The starting design is a 78-residue minibinder that lies across the strands, loops and helices of its target, a winged helix-turn-helix transcriptional regulator from an Acidimicrobiia bacterium.

Target: MTTEIPDLPEVPESVFIEDPSQIAALESPFRMRILKLADKPMSTREMAESLHVPVTRLYHHVNMLTDAGFLEIVHTRKSGARLEKLYRIAGKSITPAPDLLERVDDPEAVARSAASIVVGPLRVEAEAAILRRFEGDGTKVVLGRTVAMLTPAEAEEVADVIETLVDEKFADRDDTDDPAAVEYTFTYALLTSQLT

Starting design: MKSRKGLTKEEAREALKKFGKSAAKLFLKKNYPDEPFEFKFEDVSKNIIRLRVKSKKTGRIVLRITLNLSPGFFFPGL

The binder's N-terminal loop pairs its backbone with target E13 and S14, while its first helix covers target F16, P96, P98 and L101. Arginines on its strands face target D160, E163 and D167, and its C-terminal F74 and F75 meet a hydrophobic patch. Every structure and verdict here is computed, and no affinity is measured. Each variant carries swaps in the binder and is compared with the incumbent, the best design so far.

The variant with A23->I and R50->K is less likely to bind, by the model. The larger I23 presses against target L101, but K50 gives up the arginine's salt bridges to target E163 and D167, and the whole binder shifts. The swaps arrive together, so neither can be blamed alone.

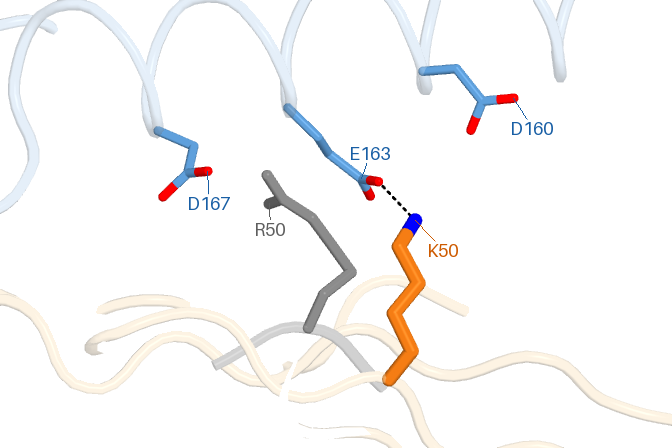
R50->K near target D160, E163 and D167, with the old side chain gray, the new one orange and target residues blue. Dashes in these pictures mark polar contacts in a single prediction; a bond that most other predictions lack is treated as absent in the text.

L7->K with I61->K is predicted to be strongly advantageous, and this variant becomes the incumbent. K7 keeps a backbone hydrogen bond to target E13 but loses leucine's contacts with target S14 and F16, and K61 finds no steady partner. Nearby, binder M1 and S3 now reach target Q22, and S3 bonds to the backbone of target F16. The gain may come from this resettled N-terminus, or from added positive charge near an acidic target.

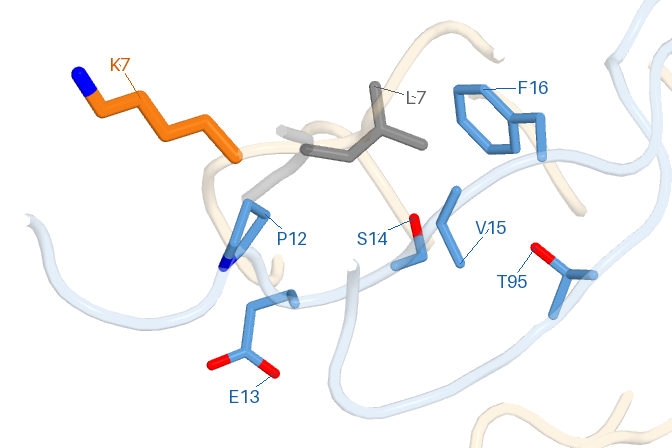
L7->K beside target E13, S14, F16 and T95.

Combining S3->K and K5->R is predicted to be damaging. K3 rests against target G69 but forfeits serine's hydrogen bonds to target F16 and Q22. R5 preserves the salt bridge to target E72 and adds a bond to the backbone of target A90. Position 3 is the likelier source of the loss, since a long lysine is a poor substitute for a short hydrogen-bonding group.

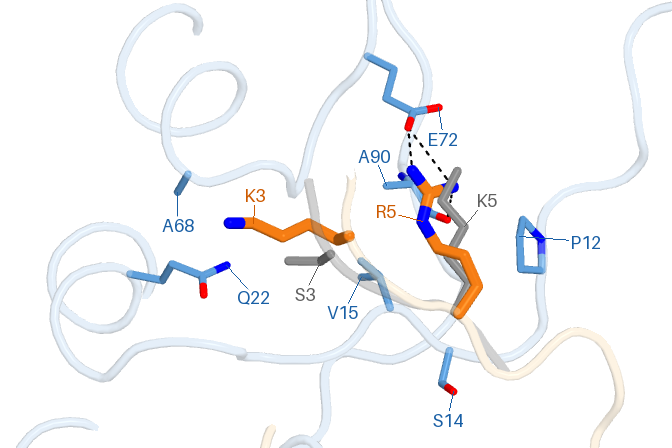
K5->R and S3->K among target P12, V15, Q22 and E72.

With S3->N and G6->A, the model finds the binder more likely to bind, and both swaps join the incumbent. N3 retains the hydrogen bonds to target F16 and Q22, adds one to the backbone of target A68, and nestles against target V15, E18 and G69. An amide can both donate and accept hydrogen bonds, which seems to suit this site. A6 maintains the backbone pairing with target E13 and S14 and may also help by stiffening the loop.

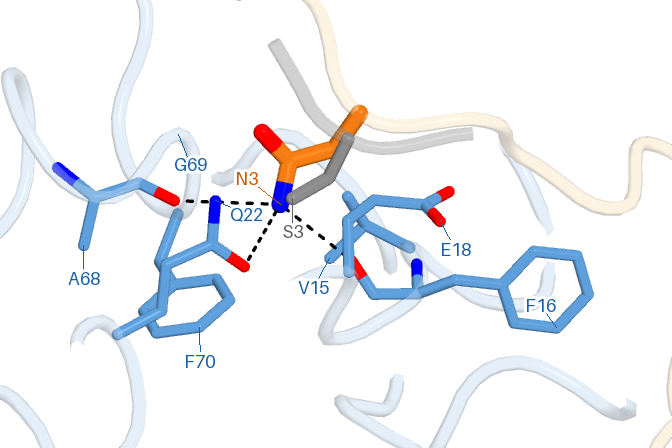
S3->N among target V15, F16, E18, Q22, A68 and G69.

N68->M and P71->R together lower the predicted likelihood of binding. M68 reaches target E163, while R71 forms a salt bridge with target D174 and bonds to the backbone of target K92. However, the binder's segment from S45 to N47 loses its hydrogen bonds to target D172 and turns toward target D167. The new contacts apparently do not repay that rearrangement.

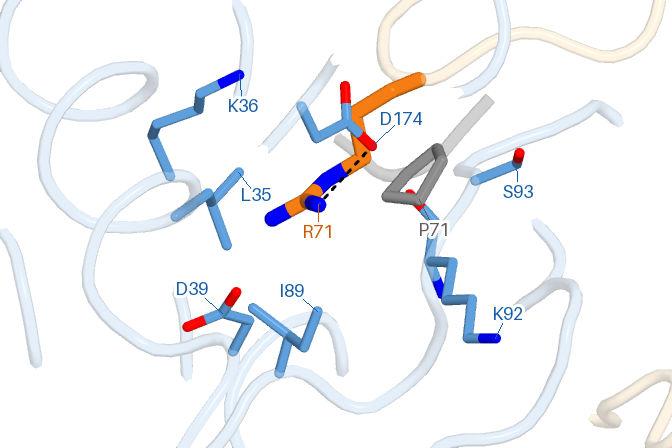
P71->R near target K92, S93 and D174.

The pair K9->R and G72->Y is predicted to be tolerated, with no clear gain, so the incumbent stays. R9 makes the same salt bridge to target E13 as lysine does. Y72 keeps its backbone bond to target K92 and lays its ring against target L35 and K36, so there seems to be room for a side chain here.

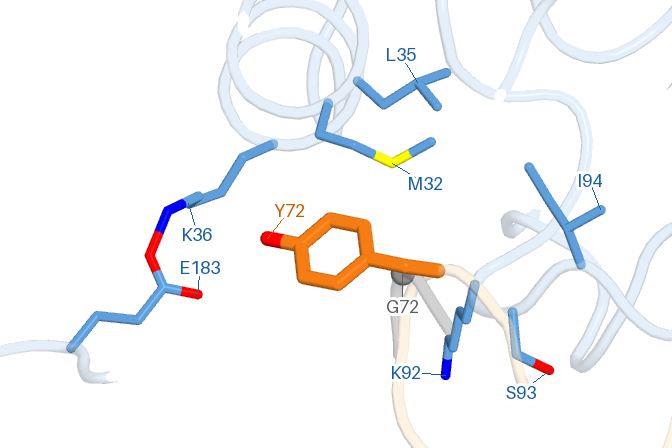
G72->Y beside target L35, K36 and K92.

A variant carrying L69->Y and P71->D is less likely to bind, according to the model. Y69 gains a hydrogen bond to target S93, but D71 puts a negative charge next to target D174, where proline sits without repulsion. Binder K7 also loses its backbone bond to target E13, and N47 its bonds to target D172. Charge repulsion may contribute, as may the loss of proline's hold on the loop's shape.

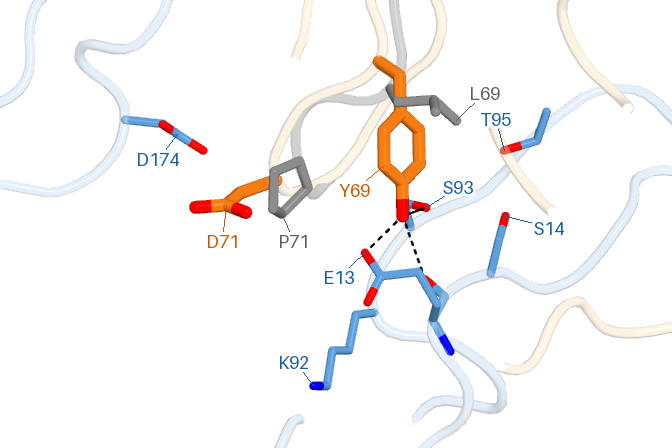
L69->Y and P71->D near target S93, T95 and D174.

Swapping P76->M and L78->E leaves predicted binding about the same, and neither is kept. M76 loses proline's contact with target P96, and E78 has no steady partner where leucine only grazes target Y188. The very end of the binder appears to contribute little.

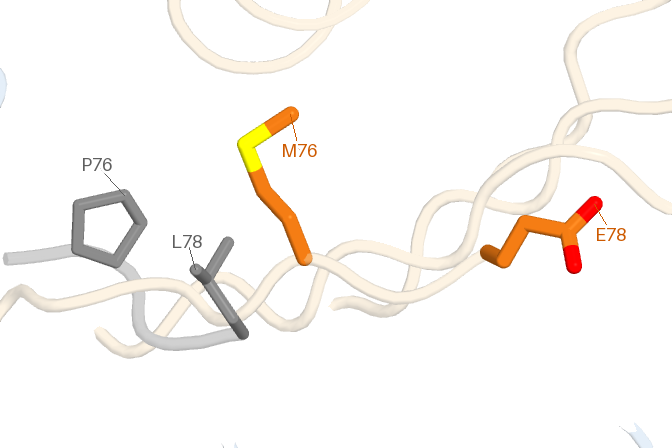
P76->M and L78->E, with the old binder laid onto the new pose and no target residue close enough to draw.

R4->V alongside F75->Y is predicted to be severely damaging. V4 keeps the backbone bonds to target F16 and E18 but cannot make arginine's salt bridges to target E18 and D99. Relief from the like charge of target R103 does not appear to compensate. Y75 moves from target A114 to target L26 and I117, bonding to the latter's backbone. The lost salt bridges are a plausible cause, though a hydroxyl in a hydrophobic patch could also be costly.

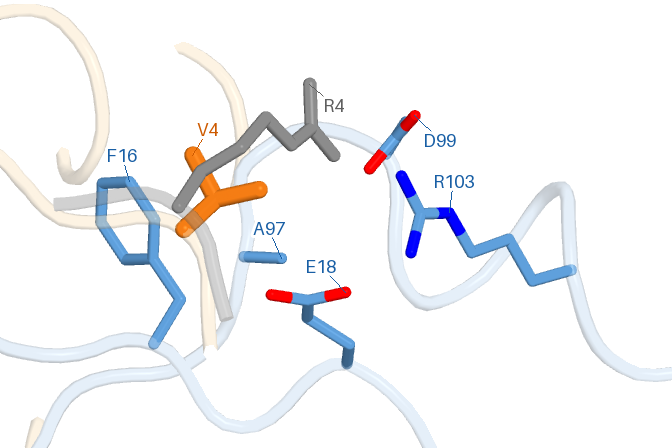
R4->V beside target F16, E18, D99 and R103.

When A12->S is paired with N47->R, binding becomes less likely in the model. S12 gains a hydrogen bond to target S14, and R47 trades asparagine's close fit against target D172 for salt bridges to target D172 and D174. Meanwhile, binder K9 loses its salt bridge to target E13, and binder L16 leaves target T95. Exposed salt bridges often yield little because water competes for both partners, which may be why they fail to offset these losses.

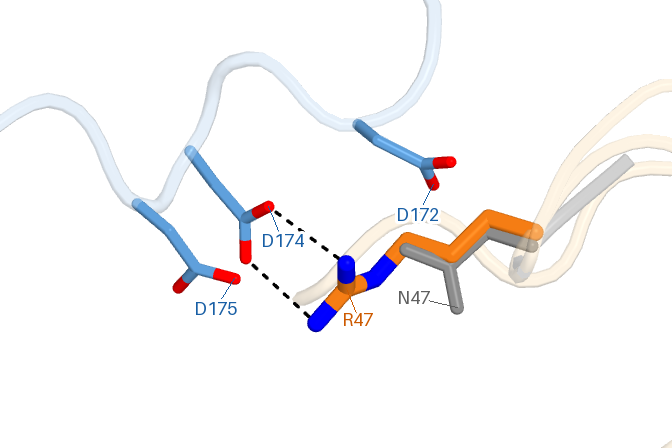
N47->R facing target D172, D174 and D175.

A6->I with L69->F makes the design far less likely to bind, by the model. I6 retains the backbone pairing and adds contact with target S14 and F16, yet neighboring binder K7 and K9 lose their backbone bond and salt bridge, respectively, to target E13. F69 makes no steady contact. A branched side chain may crowd a stretch where alanine fits, although position 69 is also suspect, since both variants with an aromatic ring there lose ground.

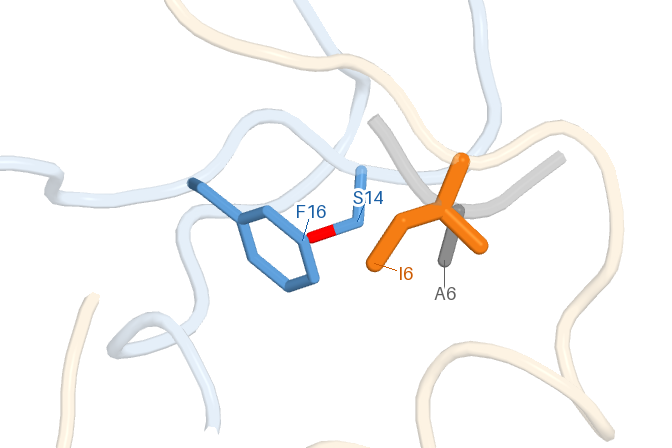
A6->I against target S14 and F16.

For R64->H with F75->W, the prediction is essentially unchanged, and the incumbent remains. H64 replaces salt bridges to target E156, D160 and E163 with hydrogen bonding to E163, while binder K61 picks up target E156. W75 spreads across target P96, V110 and A114. Either both swaps are mild, or the broader hydrophobic contact balances the weaker charge pairing.

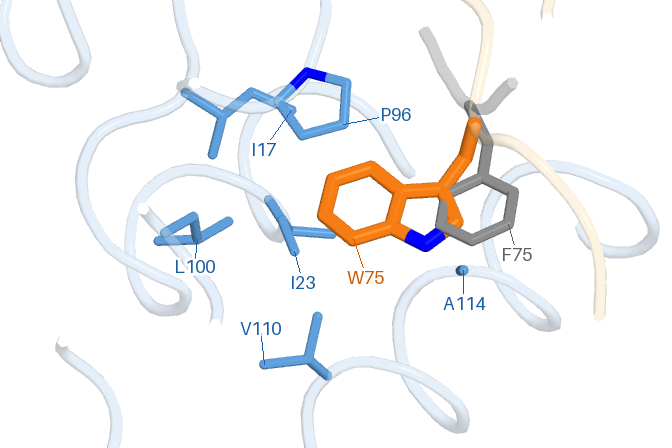
F75->W among target P96, L100, V110 and A114.

K9->R and R50->K, tried together, are predicted to be tolerated but bring no advantage, and neither is adopted. R9 again pairs with target E13, and this time K50 holds the salt bridges to target E163 and D167. Lysine can therefore serve at position 50, which suggests that the earlier setback owes more to A23->I or to the different parent design.

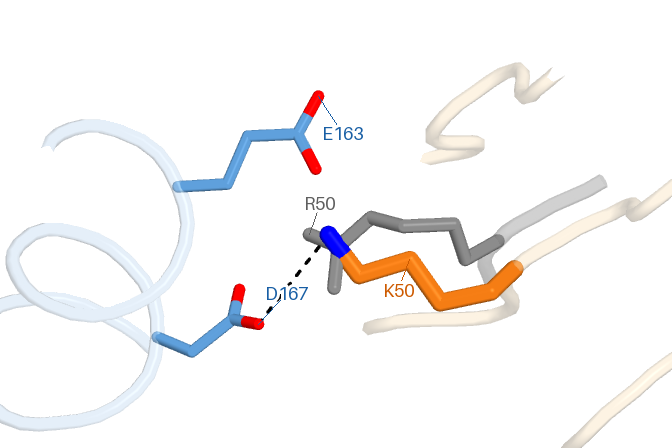
R50->K facing target E163 and D167.

The model predicts that A15->L with P71->L is damaging. L15 touches the same target F16 and P98 as alanine, while L71 loses contact with target D174. The adjacent binder G72 lets go of the backbone of target K92, and binder L26 leaves target L101. Basic, acidic and hydrophobic replacements for P71 have now all appeared in losing variants, hinting that proline's shape matters, though none is tested alone.

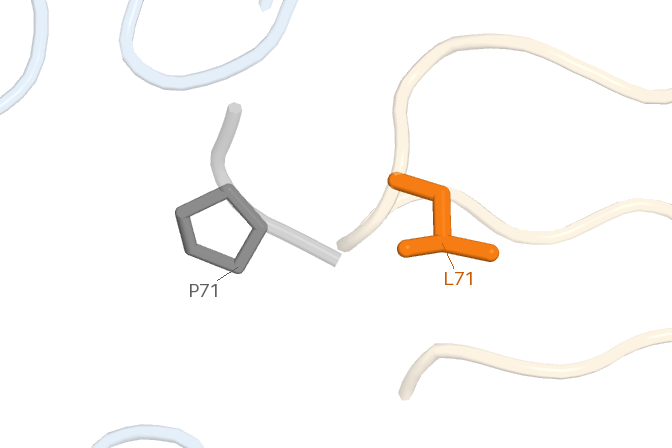
P71->L, with the old binder laid onto the new pose and no target residue close enough to draw.

Introducing A15->D and R60->E also makes binding less likely, by the model. D15 places a carboxylate against the nonpolar target F16 and P98, and binder L26 again loses target L101. Position 60 has no steady target contact before or after. Both swaps make the binder more negative, which may be unfavorable against these acidic surfaces.

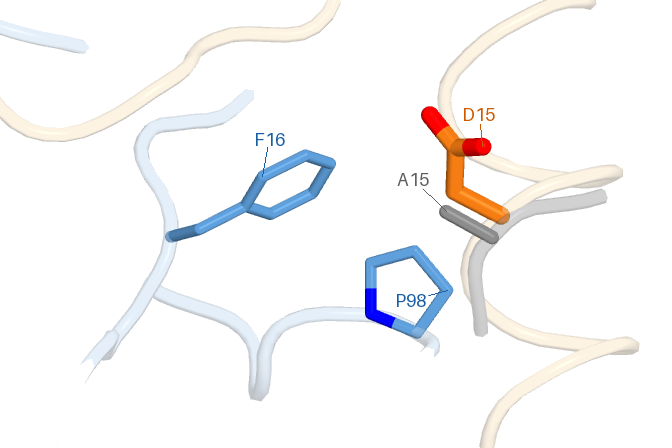
A15->D against target F16 and P98.

A15->V together with F74->Y is predicted to be damaging. V15 finds no partners beyond target F16 and P98. F74 lightly brushes a patch that includes target I17, L26, I94 and I117, whereas Y74 skims only I94 and binder F73 moves onto target I17 and L26. As with leucine and aspartate at position 15, binder L26 parts from target L101, so anything larger than alanine may nudge the helix out of place.

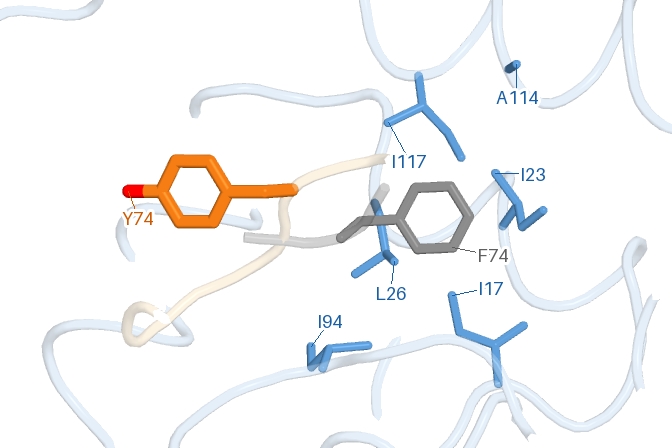
F74->Y near target I17, L26, I94 and I117.

The best design overall carries S3->N, G6->A, L7->K and I61->K. It is predicted to be far more likely to bind than the starting design, and its modelled interface is confident.

Final design: MKNRKAKTKEEAREALKKFGKSAAKLFLKKNYPDEPFEFKFEDVSKNIIRLRVKSKKTGRKVLRITLNLSPGFFFPGL

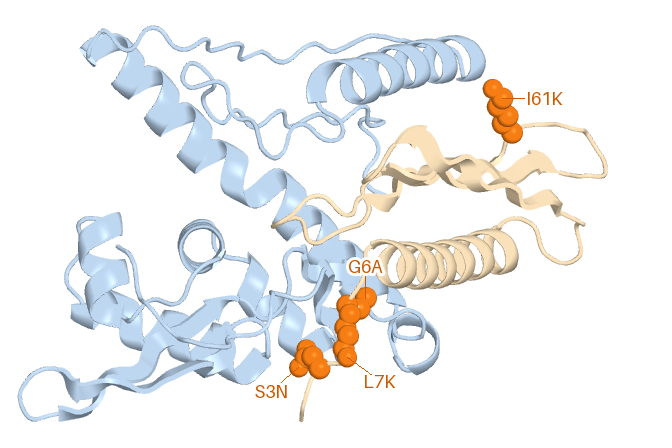
The final complex, with the target pale blue, the binder pale orange and side chains that differ from the start as orange spheres.

The predictions favor a binder whose N-terminal loop runs closely along target residues 13 to 18. That loop does best with a compact hydrogen-bonding asparagine at position 3, an arginine at 4 for target E18 and D99, and a small alanine at 6. Either lysine or arginine serves at position 9, opposite target E13. Lysines at 7 and 61 are favored as a pair, although neither forms a steady salt bridge in the final model.

On the binder's first helix, the predictions favor alanine at 15 against target F16 and P98, with hydrophobic F19 and L26 covering target L101. The acidic target helix bearing E163 and D167 is met by basic side chains at binder positions 50, 52 and 64, with some latitude at 50 and 64. Binder residues 45 to 47 hold target D172 through hydrogen bonds, proline is preferred at 71, and position 75 accepts phenylalanine or tryptophan.

The features to avoid, all inferred from paired swaps, are extra bulk at binder positions 6 and 15, aromatic rings at 69, tyrosine at 74 or 75, loss of the charge at 4, and acidic side chains beside the target's own. In these models, a new contact seldom pays if it comes with the loss of established hydrogen bonds.